Student: Which surface of the target does this minibinder cover? The target is a SnoaL-like domain-containing protein from Eubacteriales.

Target: MWIGKNVKPESFAKAFFDAVAAQDAAALIGFFTPDASVRWHCTNECFTAAQYVLANCEYPGDWASEVEHVHSLEEQDLIITVARVWLRQEGRSFHVTSFFHMEGAQITSLDEYWGDDGDAPKWRQDMNIGAPIK

Starting binder: MSEKSKKLIKAMDRAAVRLKAEVEEVIMNLDDASEEEKKELFRINDLFFKNYLKAKEKLVEELEKEEEQ

The two are predicted to dock like this:
């Protein structure tokens, strides 16, 4: 559980995505204010905090996460992150960009943009443009 | 704590969150309630969930004591 006014954005992001990967329902729900909402824009879904926790924790697997970027706009009570979330034993991997609207140490709304990691589409591969990032 | 006990606790947490979510759905569909009234109902529902967490803490303590014997 995160407490206090001087939230370090990197520590918050790590704690949050650790709970996501661990599928720790009690820890996850504790990040949110009671009336918080979560929006998954790529699937047009809006959840309450508890519904979001179910969506996260009901998906089976041994998940891992890594927070790649953290940005804070303190004057707007906003933390922006990019994290990678993947199955340890399978090839499923995702990047998620998350906009955390904060009230103190708690989330009042969360906007997320999930993308499957994978190969570029064939038509673009055939153009021979775009070097690999890694 | 034993794997059976950990599995039980995880299942209980998920059931409690599911109940919380079902009540939230009912609250959101109250056509006669103002935004302020719905906000208060969300806070009350959250209180019930917090009481679950307190009860679960005592259960975990009891399970750990039994496993030491």
């Amino acid at each position: 559980m995160w407490i206090g006014k001087n939230v370090k954005p990197e520590s918050f992001a790590k704690a949050f995505f650790d709970a996501v990967a661990a599928q720790d329902a009690a820890a996850l729900i504790g990040f949110f204010t009671p009336d918080a909402s979560v929006r998954w824009h790529c699937t047009n879904e809006c959840f309450t905090a508890a519904q979001y926790v179910l969506a996260n924790c009901e998906y089976p697997g041994d998940w891992a996460s890594e927070v790649e970027h953290v940005h804070s706009l303190e004057e707007q009570d906003l933390i922006i992150t990019v994290a990678r979330v993947w199955l340890r034993q399978e090839g499923r991997s995702f990047h998620v960009t998350s906009f955390f609207h904060m009230e103190g140490a708690q989330i009042t709304s969360l906007d997320e943009y999930w993308g499957d990691d994978g190969d570029a589409p064939k038509w673009r591969q055939d153009m021979n443009i775009g070097a690999p990032i890694k | 704590m034993s794997e059976k006990s950990k599995k039980l606790i995880k299942a209980m947490d998920r059931a409690a969150v599911r109940l919380k979510a079902e009540v939230e759905e009912v609250i959101m569909n109250l056509d006669d309630a103002s935004e302020e009234e719905k906000k208060e109902l969300f806070r009350i529902n959250d209180l019930f969930f917090k009481n679950y967490l307190k009860a679960k803490e005592k259960l975990v303590e009891e399970l750990e004591k039994e496993e030491e014997q």

Tutor: It covers a mostly helical patch, including the target's Ile29, Ala50, Val53 and Leu54, bordered by Thr48, Gln51 and Glu58. The binder's first helix makes most of the contacts, while its second reaches Ile29 and a loop carrying Pro34 and Asp35. All structures and binding changes here are computed, not measured in the lab.

Student: What does Lys56Met do to the binder?

Tutor: It is predicted to be tolerated. Lys56, on the second helix, only grazes the target's Ala26, and methionine finds no lasting partner. The parent sequence, meaning the best design so far, stays unchanged.

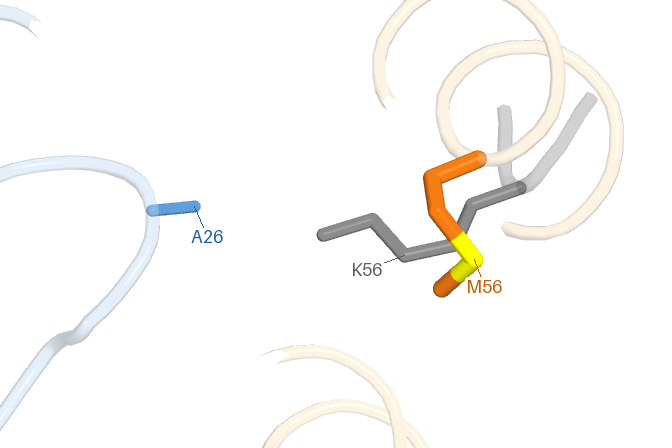
Lys56Met near Ala26, with the old side chain gray, the new one orange and target residues blue. Each close-up shows one of several predicted models, with close polar atoms joined by dashes; the discussion ignores those that don't recur across predictions.

Student: And Glu24Asp?

Tutor: Predicted affinity holds steady. At this first-helix position, the shorter acid still touches the target's Thr48 and hydrogen-bonds to it. Glu24 stays.

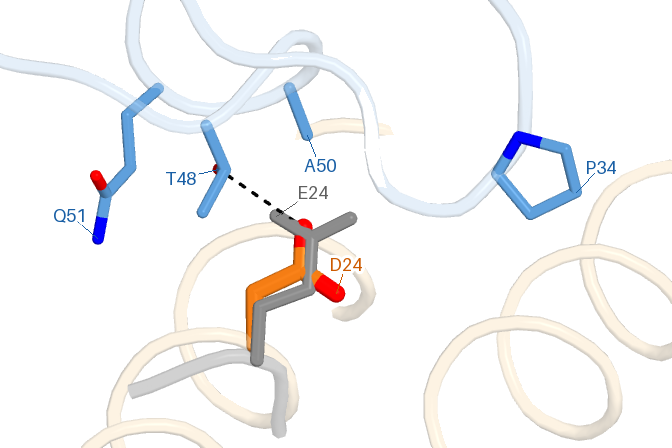
Glu24Asp with the target's Thr48, Ala50 and Gln51.

Student: What about Met28Ile with Glu37Gln?

Tutor: The pair is predicted to boost binding and enters the parent sequence. Ile28 touches the target's Thr48 more lightly than methionine, and position 37, on the second helix, has no regular partner either way. Elsewhere, the binder's Val17 gains the target's Ile29, and its Phe42 gains Pro34. The helices may settle better, but neither substitution can take the credit alone.

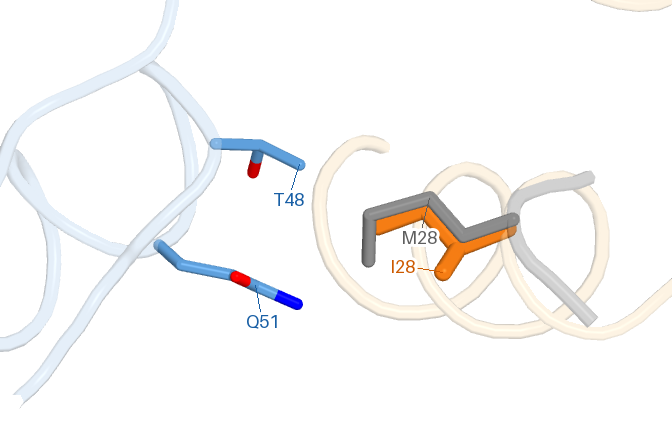
Met28Ile beside the target's Thr48 and Gln51.

Student: How does Lys20Met fare?

Tutor: Predicted affinity increases, so it is kept. Lysine lies against the target's Ile29 and Ala50, methionine against just Ile29. The binder's Val17 loses Ile29, but its Glu24 gains a hydrogen bond to the backbone of the target's Ala50. An uncharged side chain probably suits this nonpolar spot.

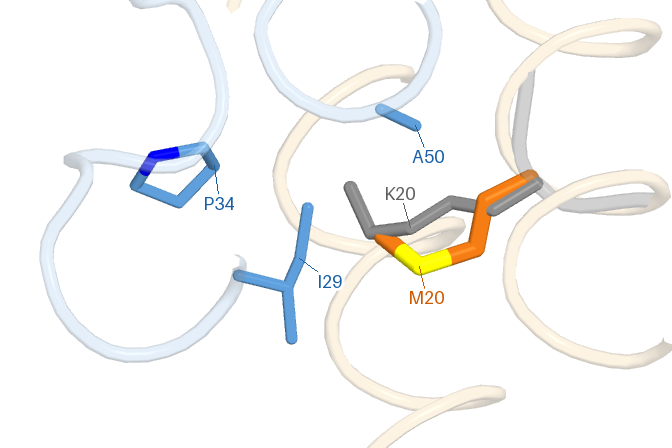
Lys20Met with the target's Ile29, Pro34 and Ala50.

Student: And Met20Asp, at the same position?

Tutor: It is predicted to diminish binding sharply, and no reliable bound arrangement emerges. Replacing methionine's contact with the target's Ile29 by a short acid would plausibly bury a charge, without even lysine's long hydrocarbon stem. Met20 remains.

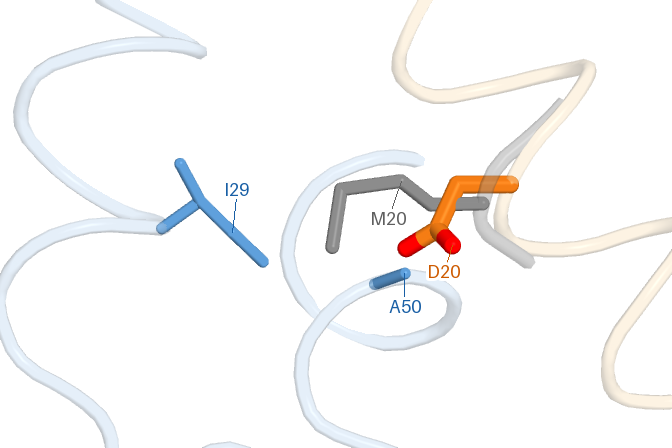
Met20Asp near the target's Ile29 and Ala50.

Student: What happens with Ala21Gln?

Tutor: This is predicted to be very damaging and is dropped. Alanine nestles against the target's Ala50, Gln51 and Leu54, whereas glutamine keeps only Leu54. Despite new contacts elsewhere, the binder's Glu24 loses its backbone hydrogen bond, and its Phe42 leaves the target's loop. The larger side chain probably displaces the binder.

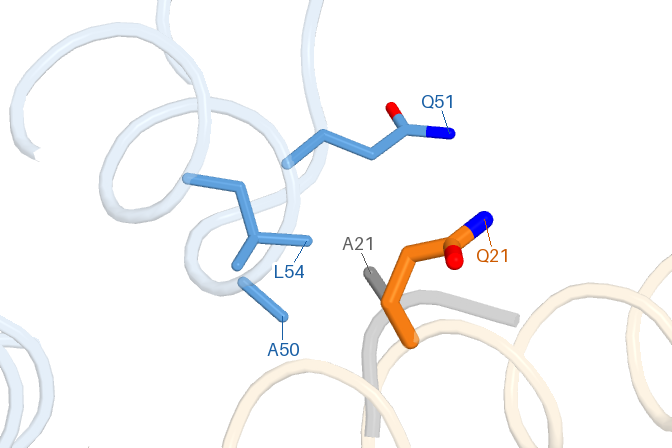
Ala21Gln with the target's Ala50, Gln51 and Leu54.

Student: Lys10Ala together with Arg18Gln?

Tutor: Predicted affinity hardly moves, and neither is adopted. Both sit on the first helix. Ala10 gives up lysine's faint contacts with the target's Ala22 and Gln23. Gln18 loses arginine's salt bridge to the target's Glu58 and only skims Leu54, so that bridge appears dispensable, at least in this pairing.

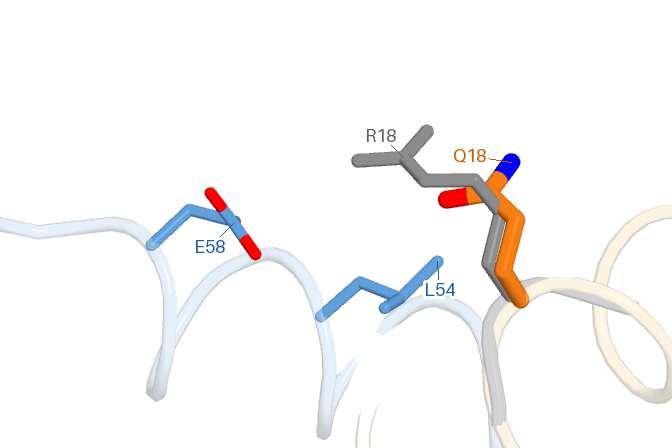
Arg18Gln beside the target's Leu54 and Glu58.

Student: What about Ala55Gly?

Tutor: It is predicted to be advantageous and joins the parent sequence. Neither residue at this second-helix position engages the target, and glycine usually destabilizes helices, so the contacts leave the gain unexplained.

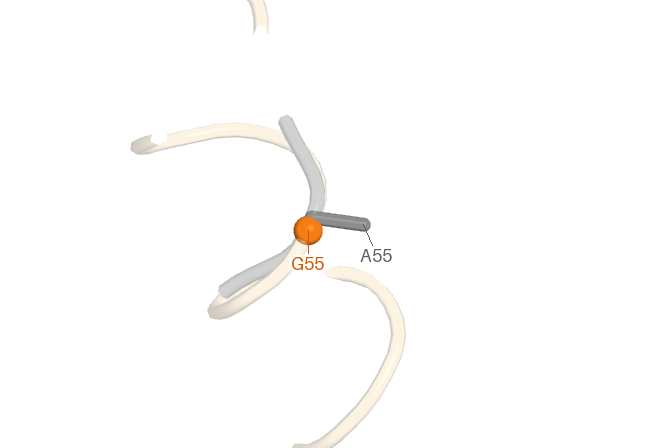
Ala55Gly, with no target residue close enough to be drawn.

Student: And Val17Ile?

Tutor: The substitution is predicted to be neutral. Both side chains rest on the target's Ala50, Val53 and Leu54, with isoleucine trading Ala25 for Ile29. This hydrophobic patch seems to accept either, and Val17 stays.

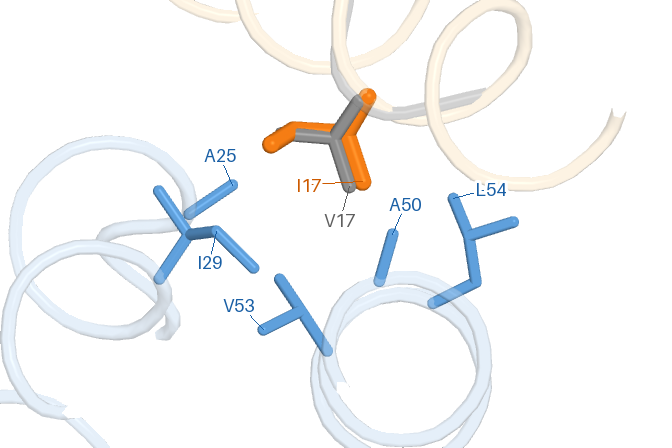
Val17Ile among the target's Ala25, Ile29, Ala50, Val53 and Leu54.

Student: What does Glu25Asp do?

Tutor: It is predicted to be tolerated. The binder's Glu25, on the first helix, hydrogen-bonds to the target's Gln51, which aspartate scarcely reaches. That bond seems inessential, though the parent sequence keeps glutamate.

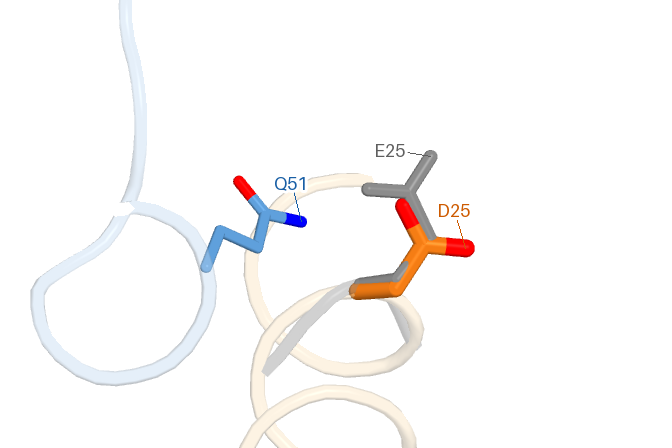
Glu25Asp beside the target's Gln51.

Student: And Glu25Lys?

Tutor: Predicted affinity decreases, so it is discarded. Lysine also just brushes the target's Gln51, but now the binder's Ala21 loses Gln51 and its Glu24 loses Ala50, backbone bond included. Given aspartate's result, the reversed charge is a likelier cause than the missing bond to Gln51.

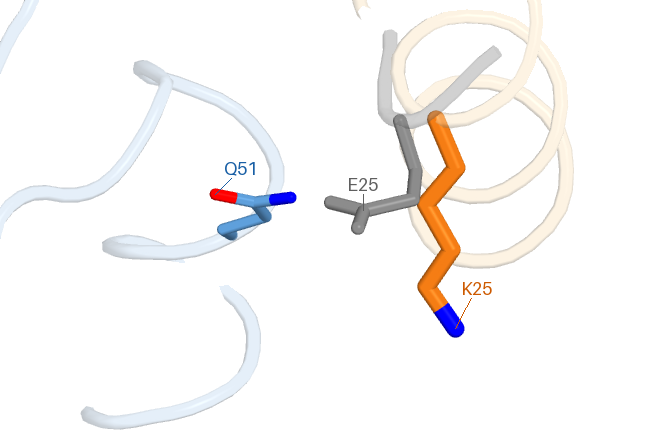
Glu25Lys next to the target's Gln51.

Student: How about Asp13Glu?

Tutor: It is predicted to diminish binding and is not kept. The binder's Asp13, on the first helix, rests against the target's Ala26, despite the like charge of the target's Asp24 nearby. Glutamate only grazes Ala25 and Ala26. The binder's Met20 and Leu53 gain contacts while its Val17 and Phe49 lose some, suggesting that the extra length shifts the fit.

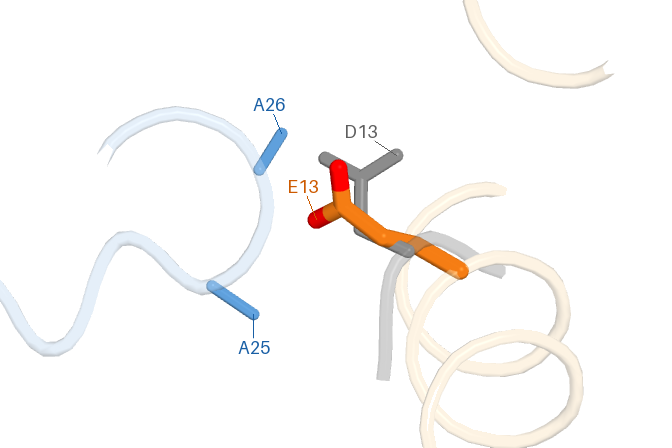
Asp13Glu with the target's Ala25 and Ala26.

Student: What about Glu25Met?

Tutor: Predicted affinity decreases, and Glu25 stays. Methionine loses the hydrogen bond and all regular contact with the target's Gln51. With aspartate tolerated, but neither lysine nor methionine, this position seems to favor a negative charge.

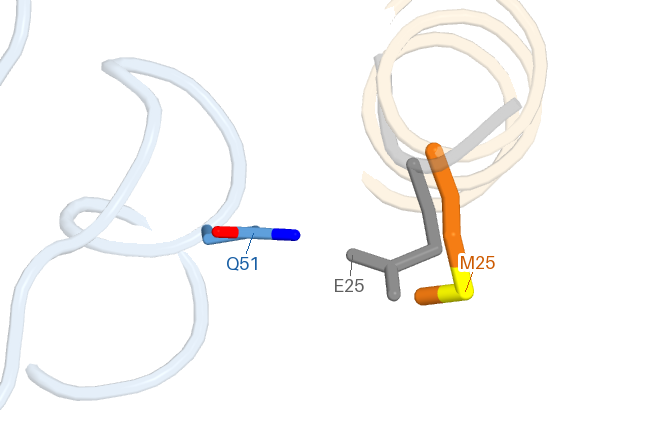
Glu25Met near the target's Gln51.

Student: And Val17Leu combined with Glu24Ile?

Tutor: Together they are predicted to be severely damaging, leaving no trustworthy model of the complex, so both are dropped. Leucine may fit valine's hydrophobic patch poorly, and isoleucine cannot make glutamate's hydrogen bonds to the target's Thr48 and Ala50. This mutant cannot separate those effects.

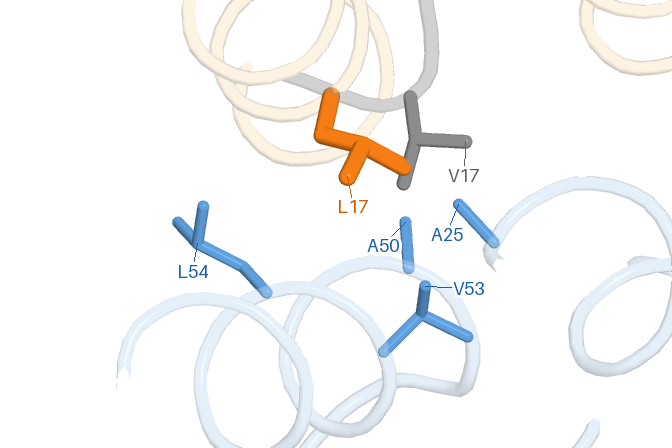
Val17Leu with the target's Ala25, Ala50, Val53 and Leu54.

Student: What does Glu24Leu do alone?

Tutor: Predicted affinity decreases steeply, and Glu24 is retained. Leucine still touches the target's Thr48 but makes neither hydrogen bond, and the binder's Ala21 loses the target's Gln51. Covering these polar groups without bonding to them is probably costly.

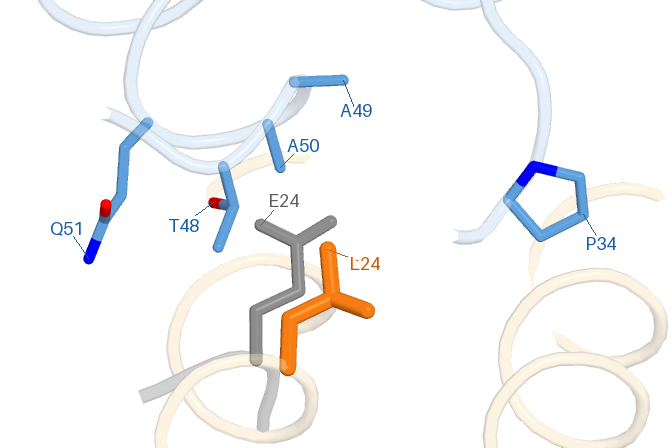
Glu24Leu with the target's Thr48, Ala50 and Gln51.

Student: And Arg14Met?

Tutor: It is predicted to boost binding and is carried forward. Arginine, on the first helix, touches the target's Cys57 and hydrogen-bonds to its backbone. Methionine forfeits the bond but lies against both Cys57 and Glu58, while the binder's Val17 shifts from the target's Ala25 to Ile29. Snug nonpolar contact may be worth more here than that bond.

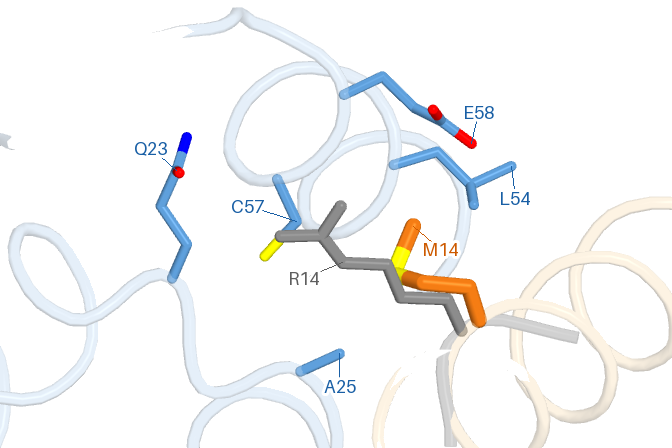
Arg14Met with the target's Leu54, Cys57 and Glu58.

Student: What about Glu24Gln with Glu61Lys?

Tutor: Predicted affinity is essentially unchanged, so neither is adopted. Gln24 preserves both hydrogen bonds, to the target's Thr48 and the Ala50 backbone. Position 61, on the second helix, stays clear of the target. Hydrogen bonding, more than charge, appears to matter at position 24.

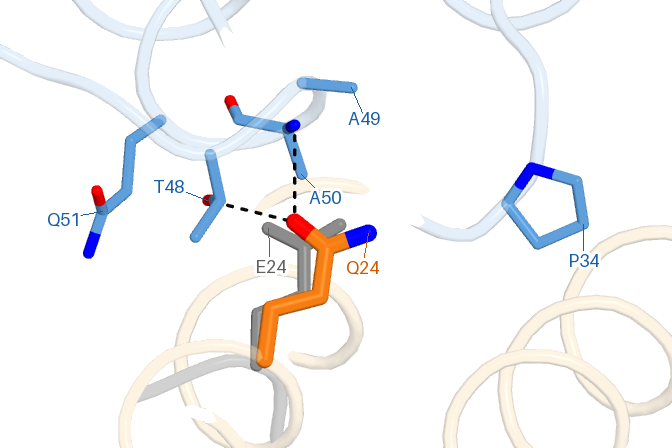
Glu24Gln with the target's Thr48, Ala50 and Gln51.

Student: Which design comes out best overall?

Tutor: The one carrying Arg14Met, Lys20Met, Met28Ile, Glu37Gln and Ala55Gly. Its predicted binding is far better than the starting design's, and its interface is modelled with confidence.

Final binder: MSEKSKKLIKAMDMAAVRLMAEVEEVIINLDDASEEQKKELFRINDLFFKNYLKGKEKLVEELEKEEEQ

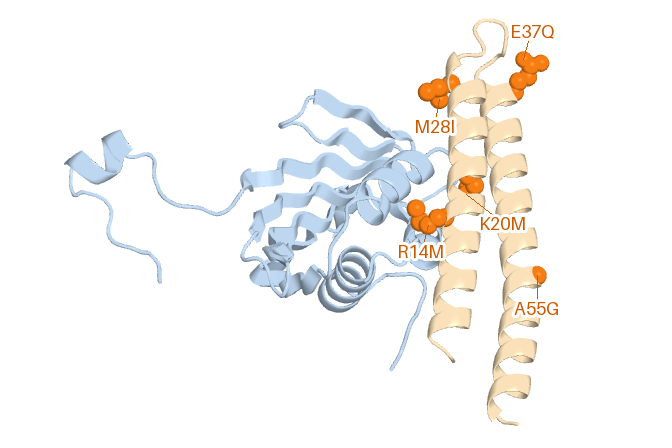
The final complex, with the target pale blue, the binder pale orange and side chains that differ from the start as orange spheres.

Student: So what does this target want from a binder?

Tutor: The predictions favor a nonpolar face on the first helix: methionine at 14 against the target's Cys57 and Glu58, valine or isoleucine at 17 over Ala50, Val53 and Leu54, methionine at 20 against Ile29, and a small alanine at 21. Position 24 needs a hydrogen-bonding side chain for the target's Thr48, position 25 does best with an acid, and position 13 prefers aspartate to glutamate. On the second helix, Phe42, Asp46 and Phe49 cover the target's loop and Ile29, though no mutant tests them.

The predictions argue against a short acid at binder position 20, extra bulk at 21, a hydrophobic residue at 24, and lysine or methionine at 25.